Target, a Roadblock/LAMTOR2 domain-containing protein: MKLGVLRTQPGIVAGVLVGPDGLPLEMVGDGDVLAAELAELRHWIDRTTERLQAGRVTRIAFTSEKLEVVALASGDYVLGAAVARGLDTRPMQQALAKLALEVFDLPATEGL

Starting antibody Fv, numbered sequentially along each chain: VH: EVQLVESGGGLVQPDGSLRLSCAVSGYSITDYGNWNWIRQTPGKGLEWVASVLYDGGTLYNPSVKGRITISRDGSKNTFYLQMNSLRAEDTAVYYCAKVTTEDGTLVLGVWGQGTLVTVSS VL: DIQLTQSPSSLSASVGDRVTITCRASKSTSKLSIKSVNWYQQKPGRAPKLLIYATDELQSGVPSRFSGSGSGTHFTLTISSLQPEDFATYYCQQRQLTEFTFGQGTKVEIK

Predicted complex (target, then binder):
């Protein structure tokens, strides 16, 4: 329901809101697969950022041969989306930023 | 208006080589996009062959791996299919096609009219 | 990775008939995919034309006699009352991320 805006993002493959127990609270597409991968990545990246005394990770983004992934994290929550490679990801990233304001109480960066 | 025009088809001998071109107008191939070759035979119908992405990334159907190369030239707004070691089964109409989106769904929304490649045997 | 099998491979029908074409997807090894199909119509000597995307959404300008349905690995295209201009070959197509797979096609012929 909150993630419905992701269904129409160009090339959308999956969207997910991951909760405190690492399980998906809301999904678009294959969101449960994405949830598992993002929870794992957040765990490992948090170890790095905490060793650097930089706190916990707030944003994960990567481009692979076939897929573009962006996730935002705060507290016990991760909000992420995966889209097919080759398309403009800015609409998806803006949608995530707006959703994060509703879920995380995060400062707006691009989604005013 | 995005338009795609194939060229370079024709008759070729077995084990020969051929380079197909797809001239793109109305859109820059270096802007966001996914550019494809699709071929069609009476026995197998439509078959995706290869893609080149806006940033130069490439993807291939495993069935053509090693003999076929997709490439592009942004200065000519054209992408290509280089086919080597041609066989009778490569006889087909070759289309170029652009991915478009419909409510987030990827579709092959713009097609050229096709160019016939005949491998004589 | 995915194979799409259409049924039937060809059919003969009269104007006004209801026509149903099925598309069955093989099991995918990919962990991420949108589990939907697109349908294309192709007339002789012409490039394919999109009819239906996302399993059941009609492309702009496509008559309402066309409809799509399905989920998982089983999908259908239905023409509720066949018209003379509907005699063509129909392809289902599914996407694995950025890669495209087509069914072998279904030719709809005049009886």
């Amino acid at each position: 329901m909150k993630l419905g805006v992701l269904r129409t993002q160009p090339g959308i493959v999956a969207g997910v809101l991951v909760g405190p127990d690492g399980l998906p609270l809301e999904m678009v597409g294959d969101g449960d697969v994405l949830a598992a991968e993002l929870a794992e990545l957040r765990h490992w990246i948090d170890r790095t950022t905490e060793r650097l005394q930089a706190g916990r990770v707030t944003r994960i983004a990567f481009t692979s041969e076939k897929l573009e992934v962006v996730a935002l994290a705060s507290g016990d929550y991760v909000l992420g989306a995966a889209v097919a490679r080759g398309l403009d990801t800015r609409p998806m990233q803006q949608a995530l930023a707006k959703l994060a304001l509703e879920v995380f109480d995060l400062p707006a960066t691009e989604g005013l | 208006e995005v338009q795609l025009v194939e060229s370079g088809g024709g008759l070729v001998q077995p084990d020969g080589s051929l380079r197909l071109s797809c001239a793109v107008s109305g859109y820059s191939i270096t802007d966001y996009g996914n550019w494809n070759w699709i071929r069609q035979t009476p026995g197998k119908g439509l078959e995706w062959v290869a893609s080149v992405l806006y940033d130069g990334g490439t993807l291939y159907n495993p069935s053509v791996k090693g003999r076929i190369t997709i490439s592009r030239d942004g200065s000519k707004n054209t992408f290509y299919l280089q086919m080597n070691s041609l066989r009778a089964e490569d006889t087909a109409v070759y289309y170029c096609a652009k991915v478009t989106t419909e409510d987030g769904t990827l579709v092959l929304g713009v097609w050229g009219q096709g160019t016939l490649v005949t491998v004589s045997s | 990775d995915i194979q799409l099998t259409q049924s039937p491979s060809s059919l003969s029908a009269s104007v006004g008939d209801r026509v149903t074409i099925t598309c069955r997807a093989s099991k995918s090894t990919s962990k991420l995919s949108i589990k939907s199909v697109n349908w294309y119509q192709q007339k002789p000597g012409r490039a394919p034309k999109l009819l239906i995307y996302a399993t059941d959404e009609l492309q702009s300008g496509v008559p309402s006699r066309f409809s799509g349905s399905g989920s998982g690995t089983h999908f259908t295209l239905t023409i509720s009352s066949l018209q003379p201009e509907d005699f063509a070959t129909y392809y289902c197509q599914q996407r694995q991320l950025t890669e495209f797979t087509f069914g072998q096609g279904t030719k709809v012929e005049i009886k």

All structures and binding outcomes here come from predictions of the interface, and none has been tested experimentally.

## Trial 1

VH D103L + VH L106W + VL K35H seems to diminish predicted affinity sharply. No reliable complex emerges. Originally, VH D103 grazes target R7 and T8, VH L106 lies against G11 and L87, and VL K35 forms a salt bridge with D30 (residues without a VH or VL prefix are the target's). Crowding by tryptophan or loss of the charge pair could be responsible.

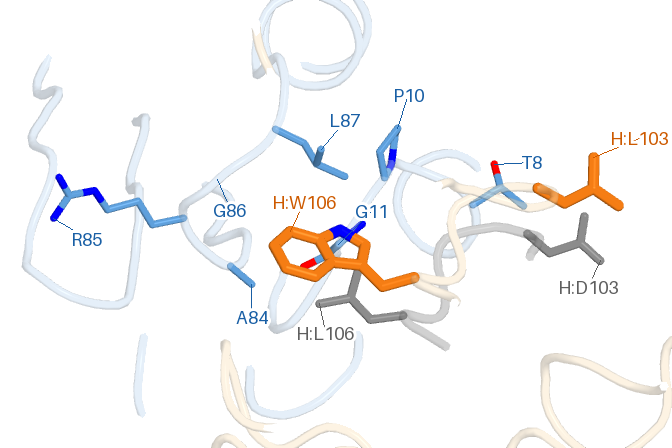
VH L106W and VH D103L near P10, G11 and L87, with old side chains gray, new ones orange and target residues blue. Throughout, dashed lines are the polar contacts of just the one model drawn; the text goes by what most predictions agree on, which may be fewer bonds.

## Trial 2

For VH Y32E + VH L53F + VL L32F, predicted binding is higher. In CDR-L1, VL F32 keeps leucine's contacts with V13, D30 and V33 and adds L67, suggesting that a ring better covers this largely hydrophobic patch. VH F53 extends from R85 to G86, while VH E32 still meets L87 and D88 despite sharing the latter's charge. These mutations, whose contributions are not separated here, enter the parent sequence.

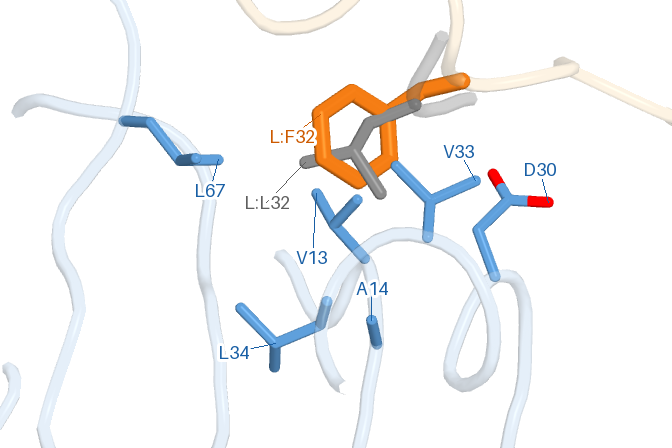
VL L32F with V13, D30, V33 and L67.

## Trial 3

With VH L106F + VL F32Y + VL S33D, the binder is predicted to bind much less tightly. Its placement is too uncertain to assign contacts. Aspartate replaces a serine that hydrogen-bonds to D30 and may repel that residue. The other mutations add bulk beside G11 and a hydroxyl at the V13 patch.

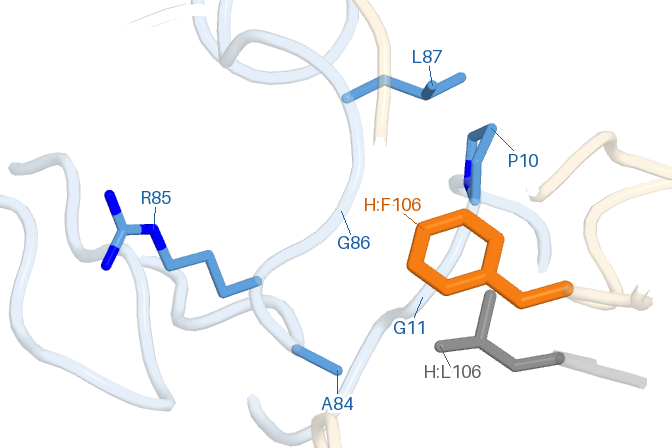
VH L106F near P10, G11 and L87.

## Trial 4

Modeled next is VH T105N, which appears to enhance binding. Neither side chain at this CDR-H3 position touches the target consistently, so the effect is probably indirect. VH Y54 gains packing against L87 and D88, and the VH E32 charge moves away from D88. VH G33 loses its backbone hydrogen bond with G86, and VH L106 leaves L87. The mutation joins the parent sequence.

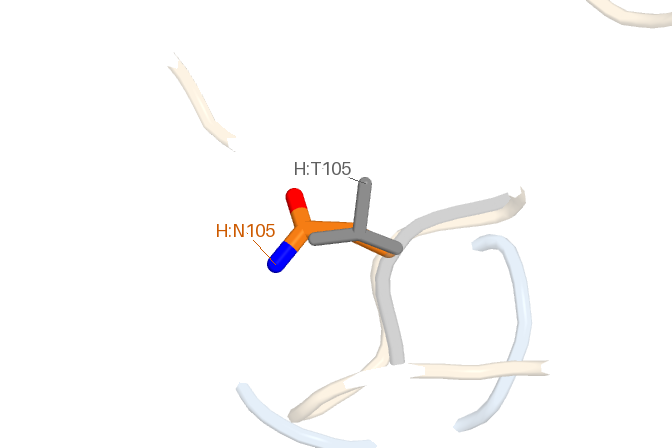
VH T105N, with no target residue close enough to draw.

## Trial 5

VH N34G + VL T98V + VL E99T seems to diminish modeled affinity greatly. In CDR-L3, VL V98 adds A84 to threonine's contacts with K66 and R85, but VL T99 cannot replace the glutamate's salt bridge to K66, a plausible cost. VH G34 gives up asparagine's contact with G86, and VH Y54 leaves L87 and D88.

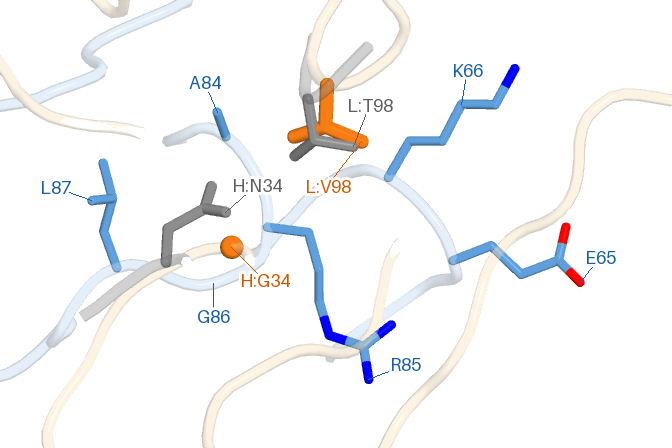
VL T98V and VH N34G near K66, A84, R85 and G86.

## Trial 6

For the reversion VH E32Y, predicted binding is lower. Both residues contact L87 and D88 from CDR-H1. With tyrosine, the VH G33 bond to G86 returns, but VH F53 loses G86 and VH Y54 loses L87 and D88. Glutamate may therefore help by letting CDR-H2 settle against this target loop.

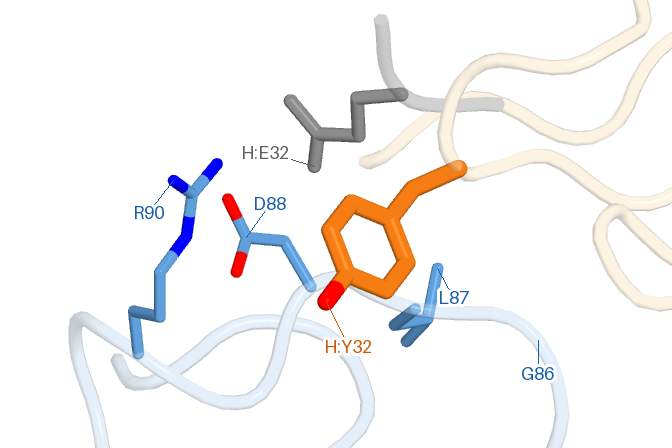
VH E32Y beside G86, L87, D88 and R90.

## Trial 7

With VH N34Y + VL F32R + VL T98L, the binder is expected to bind far less tightly. No dependable binding pose is found. Arginine brings charge to the hydrophobic V13 and L67 patch, while tyrosine and leucine enlarge residues that sat against G86 and against K66 and R85, respectively. Any of these could disturb the fit.

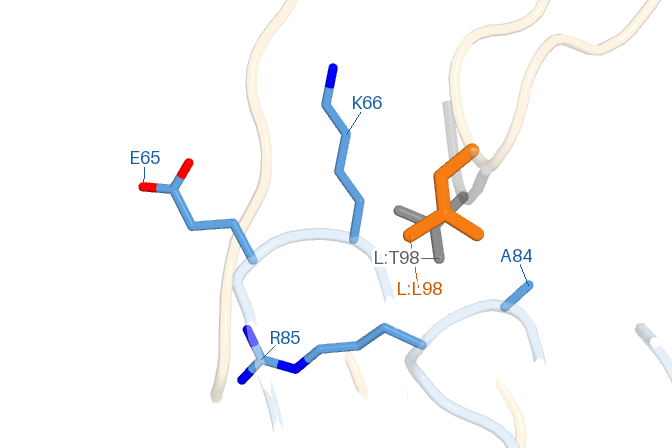
VL T98L near K66, A84 and R85.

## Trial 8

The combination modeled here, VH D55E + VL L97M + VL T98I, appears to impair binding severely. VH E55 retains the salt bridge to R85, but its longer side chain approaches the acidic E68. VL M97 trades V13 for L67, and VL I98 trades R85 for A84. The parent's shorter side chains may fit better.

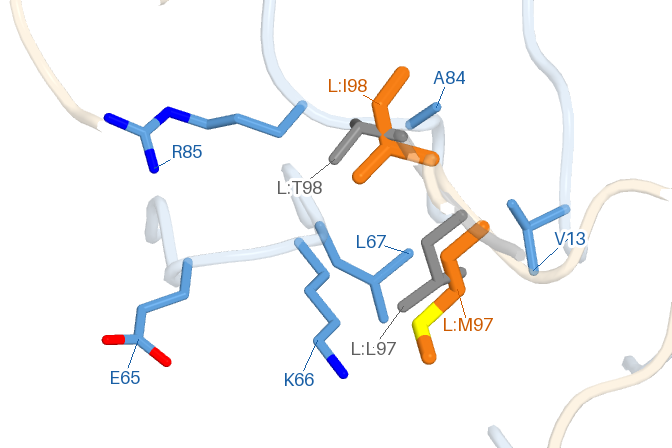
VL T98I and VL L97M with V13, K66, L67, A84 and R85.

## Trial 9

VH N34I + VL K31R + VL E57K seems to cut predicted affinity substantially. VL R31 keeps the V33 contact and even adds a salt bridge to E37. VH I34 still meets G86, and VL position 57 remains off the interface. The VH E32 charge again nears D88, but the contacts do not clearly explain so large a loss.

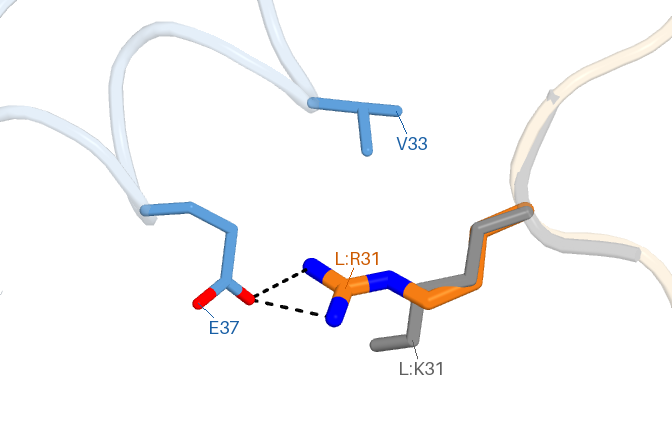
VL K31R with V33 and E37.

## Trial 10

For VH N34G + VH T101S + VL T98V, computed binding is higher. VL V98 adds A84, VH S101 preserves the P10 contact, and VH G34 only brushes G86 and L87. New hydrogen bonds link VH Y54 to R90 and the VH G104 backbone to T8. The set is adopted into the parent sequence. Trial 5 shares the glycine and valine, so the contrast points to keeping VL E99, adding VH S101, or both.

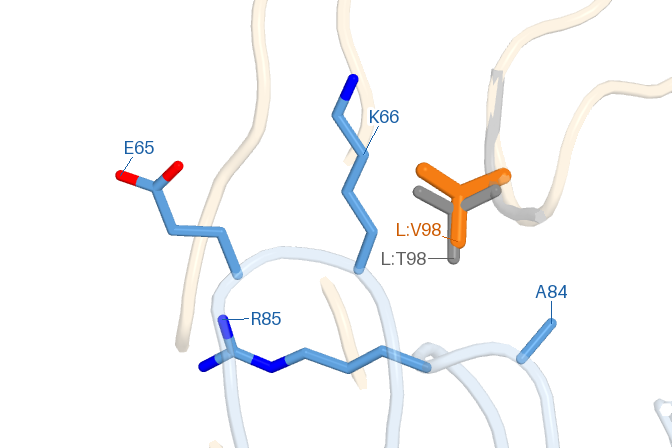
VL T98V with K66, A84 and R85.

## Trial 11

With VH G34Q + VH V99I + VL V98I, the modeled binder holds the target much less tightly. VL I98 keeps valine's partners, VH I99 loses a marginal L87 contact, and VH Q34 only grazes G86. VH Y54 loses its backbone bond to G86 and its packing against L87 and D88, suggesting that added bulk displaces it.

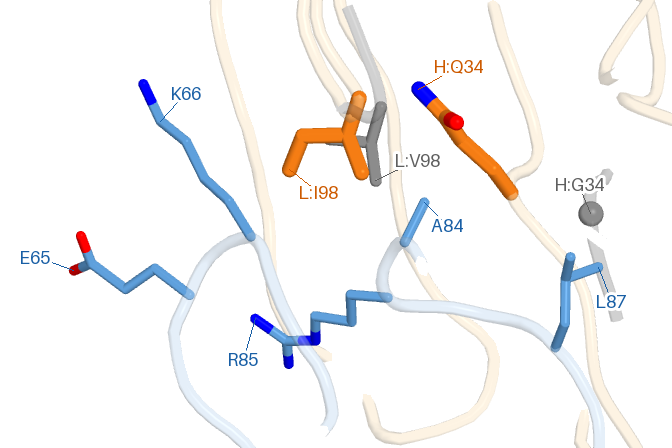
VL V98I and VH G34Q near K66, A84, R85 and L87.

## Trial 12

Modeled alone, VH G34K appears to impair binding severely. Lysine hardly reaches G86 and loses glycine's light contact with L87. VH Y54 sheds the same interactions as in trial 11, and the VH E32 charge approaches D88. A long side chain here probably interferes with the seating of that tyrosine.

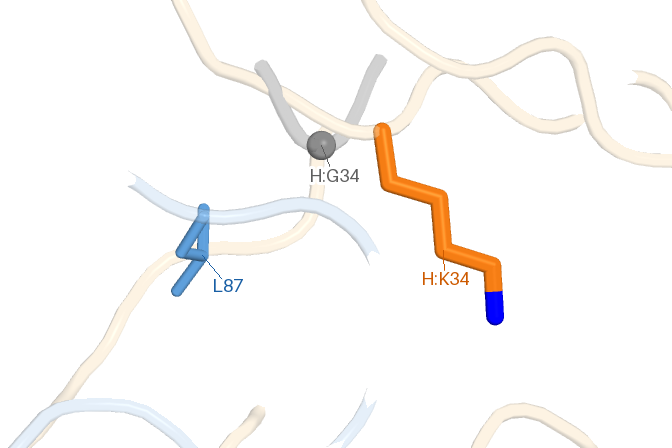
VH G34K near L87.

## Trial 13

VH S101D + VL F32G + VL V98T seems to diminish computed affinity greatly. VH D101 still touches P10, but VL G32 abandons the entire patch that phenylalanine covered, and VL T98 loses A84. VH Y54 also loses its bonds to G86 and R90. The missing ring is a likely, though unisolated, cause.

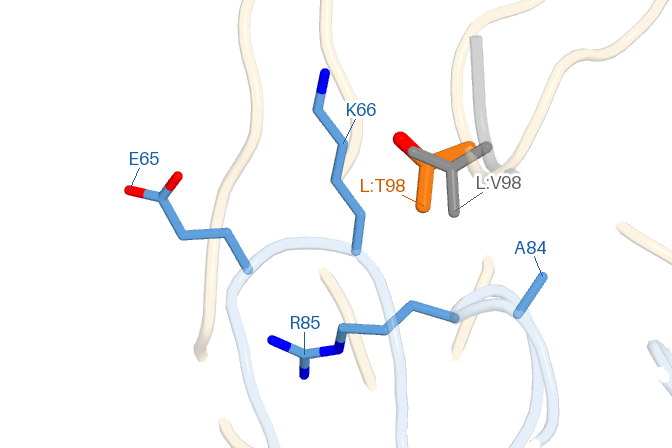
VL V98T with K66, A84 and R85.

## Trial 14

For VL V98K, predicted binding is far lower. Lysine keeps only K66, losing A84 and R85, while VH L59 leaves K66 and VH Y54 loses its backbone bond to G86. A long, positive side chain presumably fits poorly between two basic target residues, where compact valine packs well.

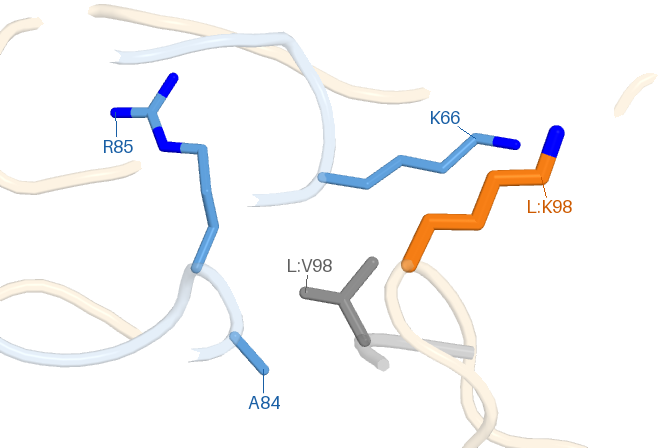
VL V98K with K66, A84 and R85.

## Trial 15

With VH G33A + VL K35G + VL L97M, the binder is predicted to bind much less tightly. VL M97 again leaves V13, this time for L67 and A84. VH A33 remains marginal like the glycine, and VL K35 already lacks steady contact in this parent. VH Y54 loses its bonds to G86 and R90, perhaps through altered loop shape.

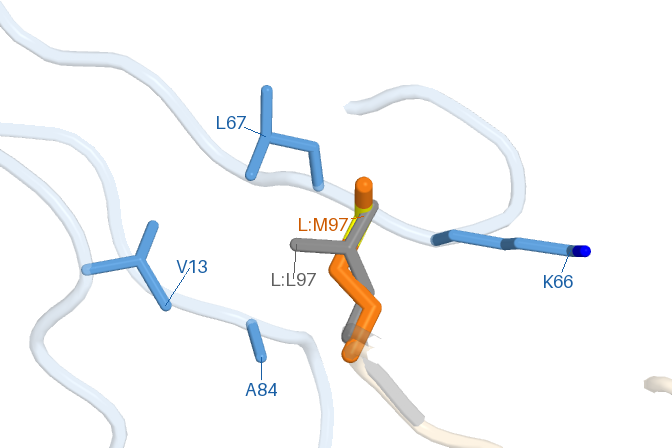
VL L97M with V13, K66, L67 and A84.

## Trial 16

What is modeled in this case is VH E32Y + VH F53L + VL T29D, and it appears to impair binding greatly. VH Y32 packs against L87 and D88, where glutamate had only skimmed L87, and VH Y54 loses both, echoing trial 6. VH L53 keeps R85 but loses G86. VL position 29 makes no steady contact either way.

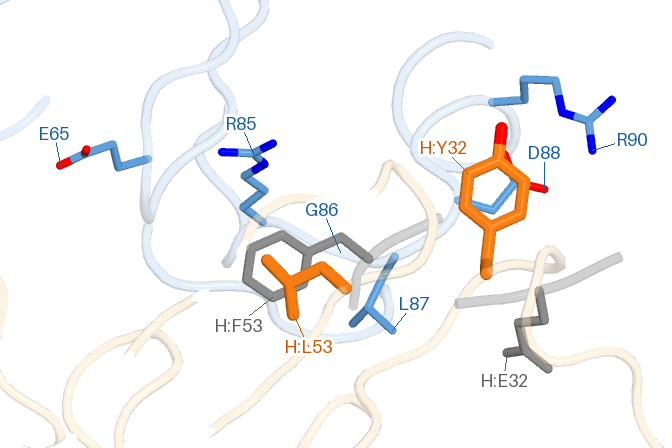
VH F53L and VH E32Y with R85, G86, L87 and D88.

## Final design and target preferences

The best design comes from trial 10, with a confidently modeled interface and far better predicted binding than the start. It carries VH Y32E + N34G + L53F + T101S + T105N and VL L32F + T98V.

Final sequence: VH: EVQLVESGGGLVQPDGSLRLSCAVSGYSITDEGGWNWIRQTPGKGLEWVASVFYDGGTLYNPSVKGRITISRDGSKNTFYLQMNSLRAEDTAVYYCAKVTSEDGNLVLGVWGQGTLVTVSS VL: DIQLTQSPSSLSASVGDRVTITCRASKSTSKFSIKSVNWYQQKPGRAPKLLIYATDELQSGVPSRFSGSGSGTHFTLTISSLQPEDFATYYCQQRQLVEFTFGQGTKVEIK

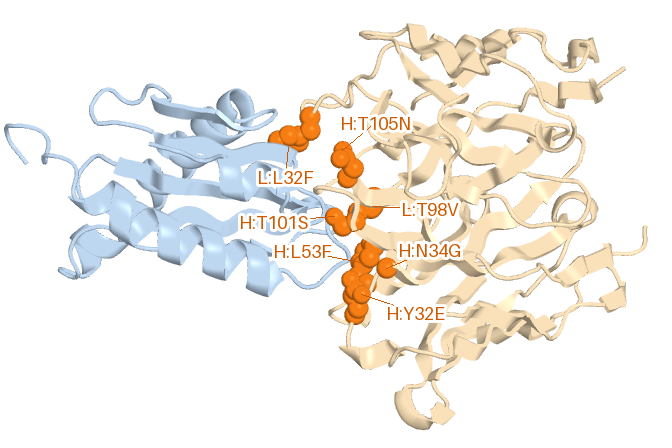
The final complex, with the target pale blue, the binder pale orange and side chains differing from the start as orange spheres.

The predictions favor aromatic VH F53 and Y54 along the target loop from R85 to R90, supported by glutamate at VH 32, glycine at VH 34 and asparagine at VH 105. They favor phenylalanine at VL 32 over V13, V33 and L67, leucine at VL 97 against V13, and compact, nonpolar valine at VL 98 beside A84. The best design also retains acidic VH D55 and VL E99 opposite R85 and K66, VL S33 bonded to D30, and CDR-H3 along T8, P10 and G11.

Single mutations argue against tyrosine at VH 32 and lysine at VH 34 or VL 98. Aromatics at VH 106, methionine at VL 97 and replacement of VL F32 or VL E99 also look unfavorable, although each is tested only alongside other changes.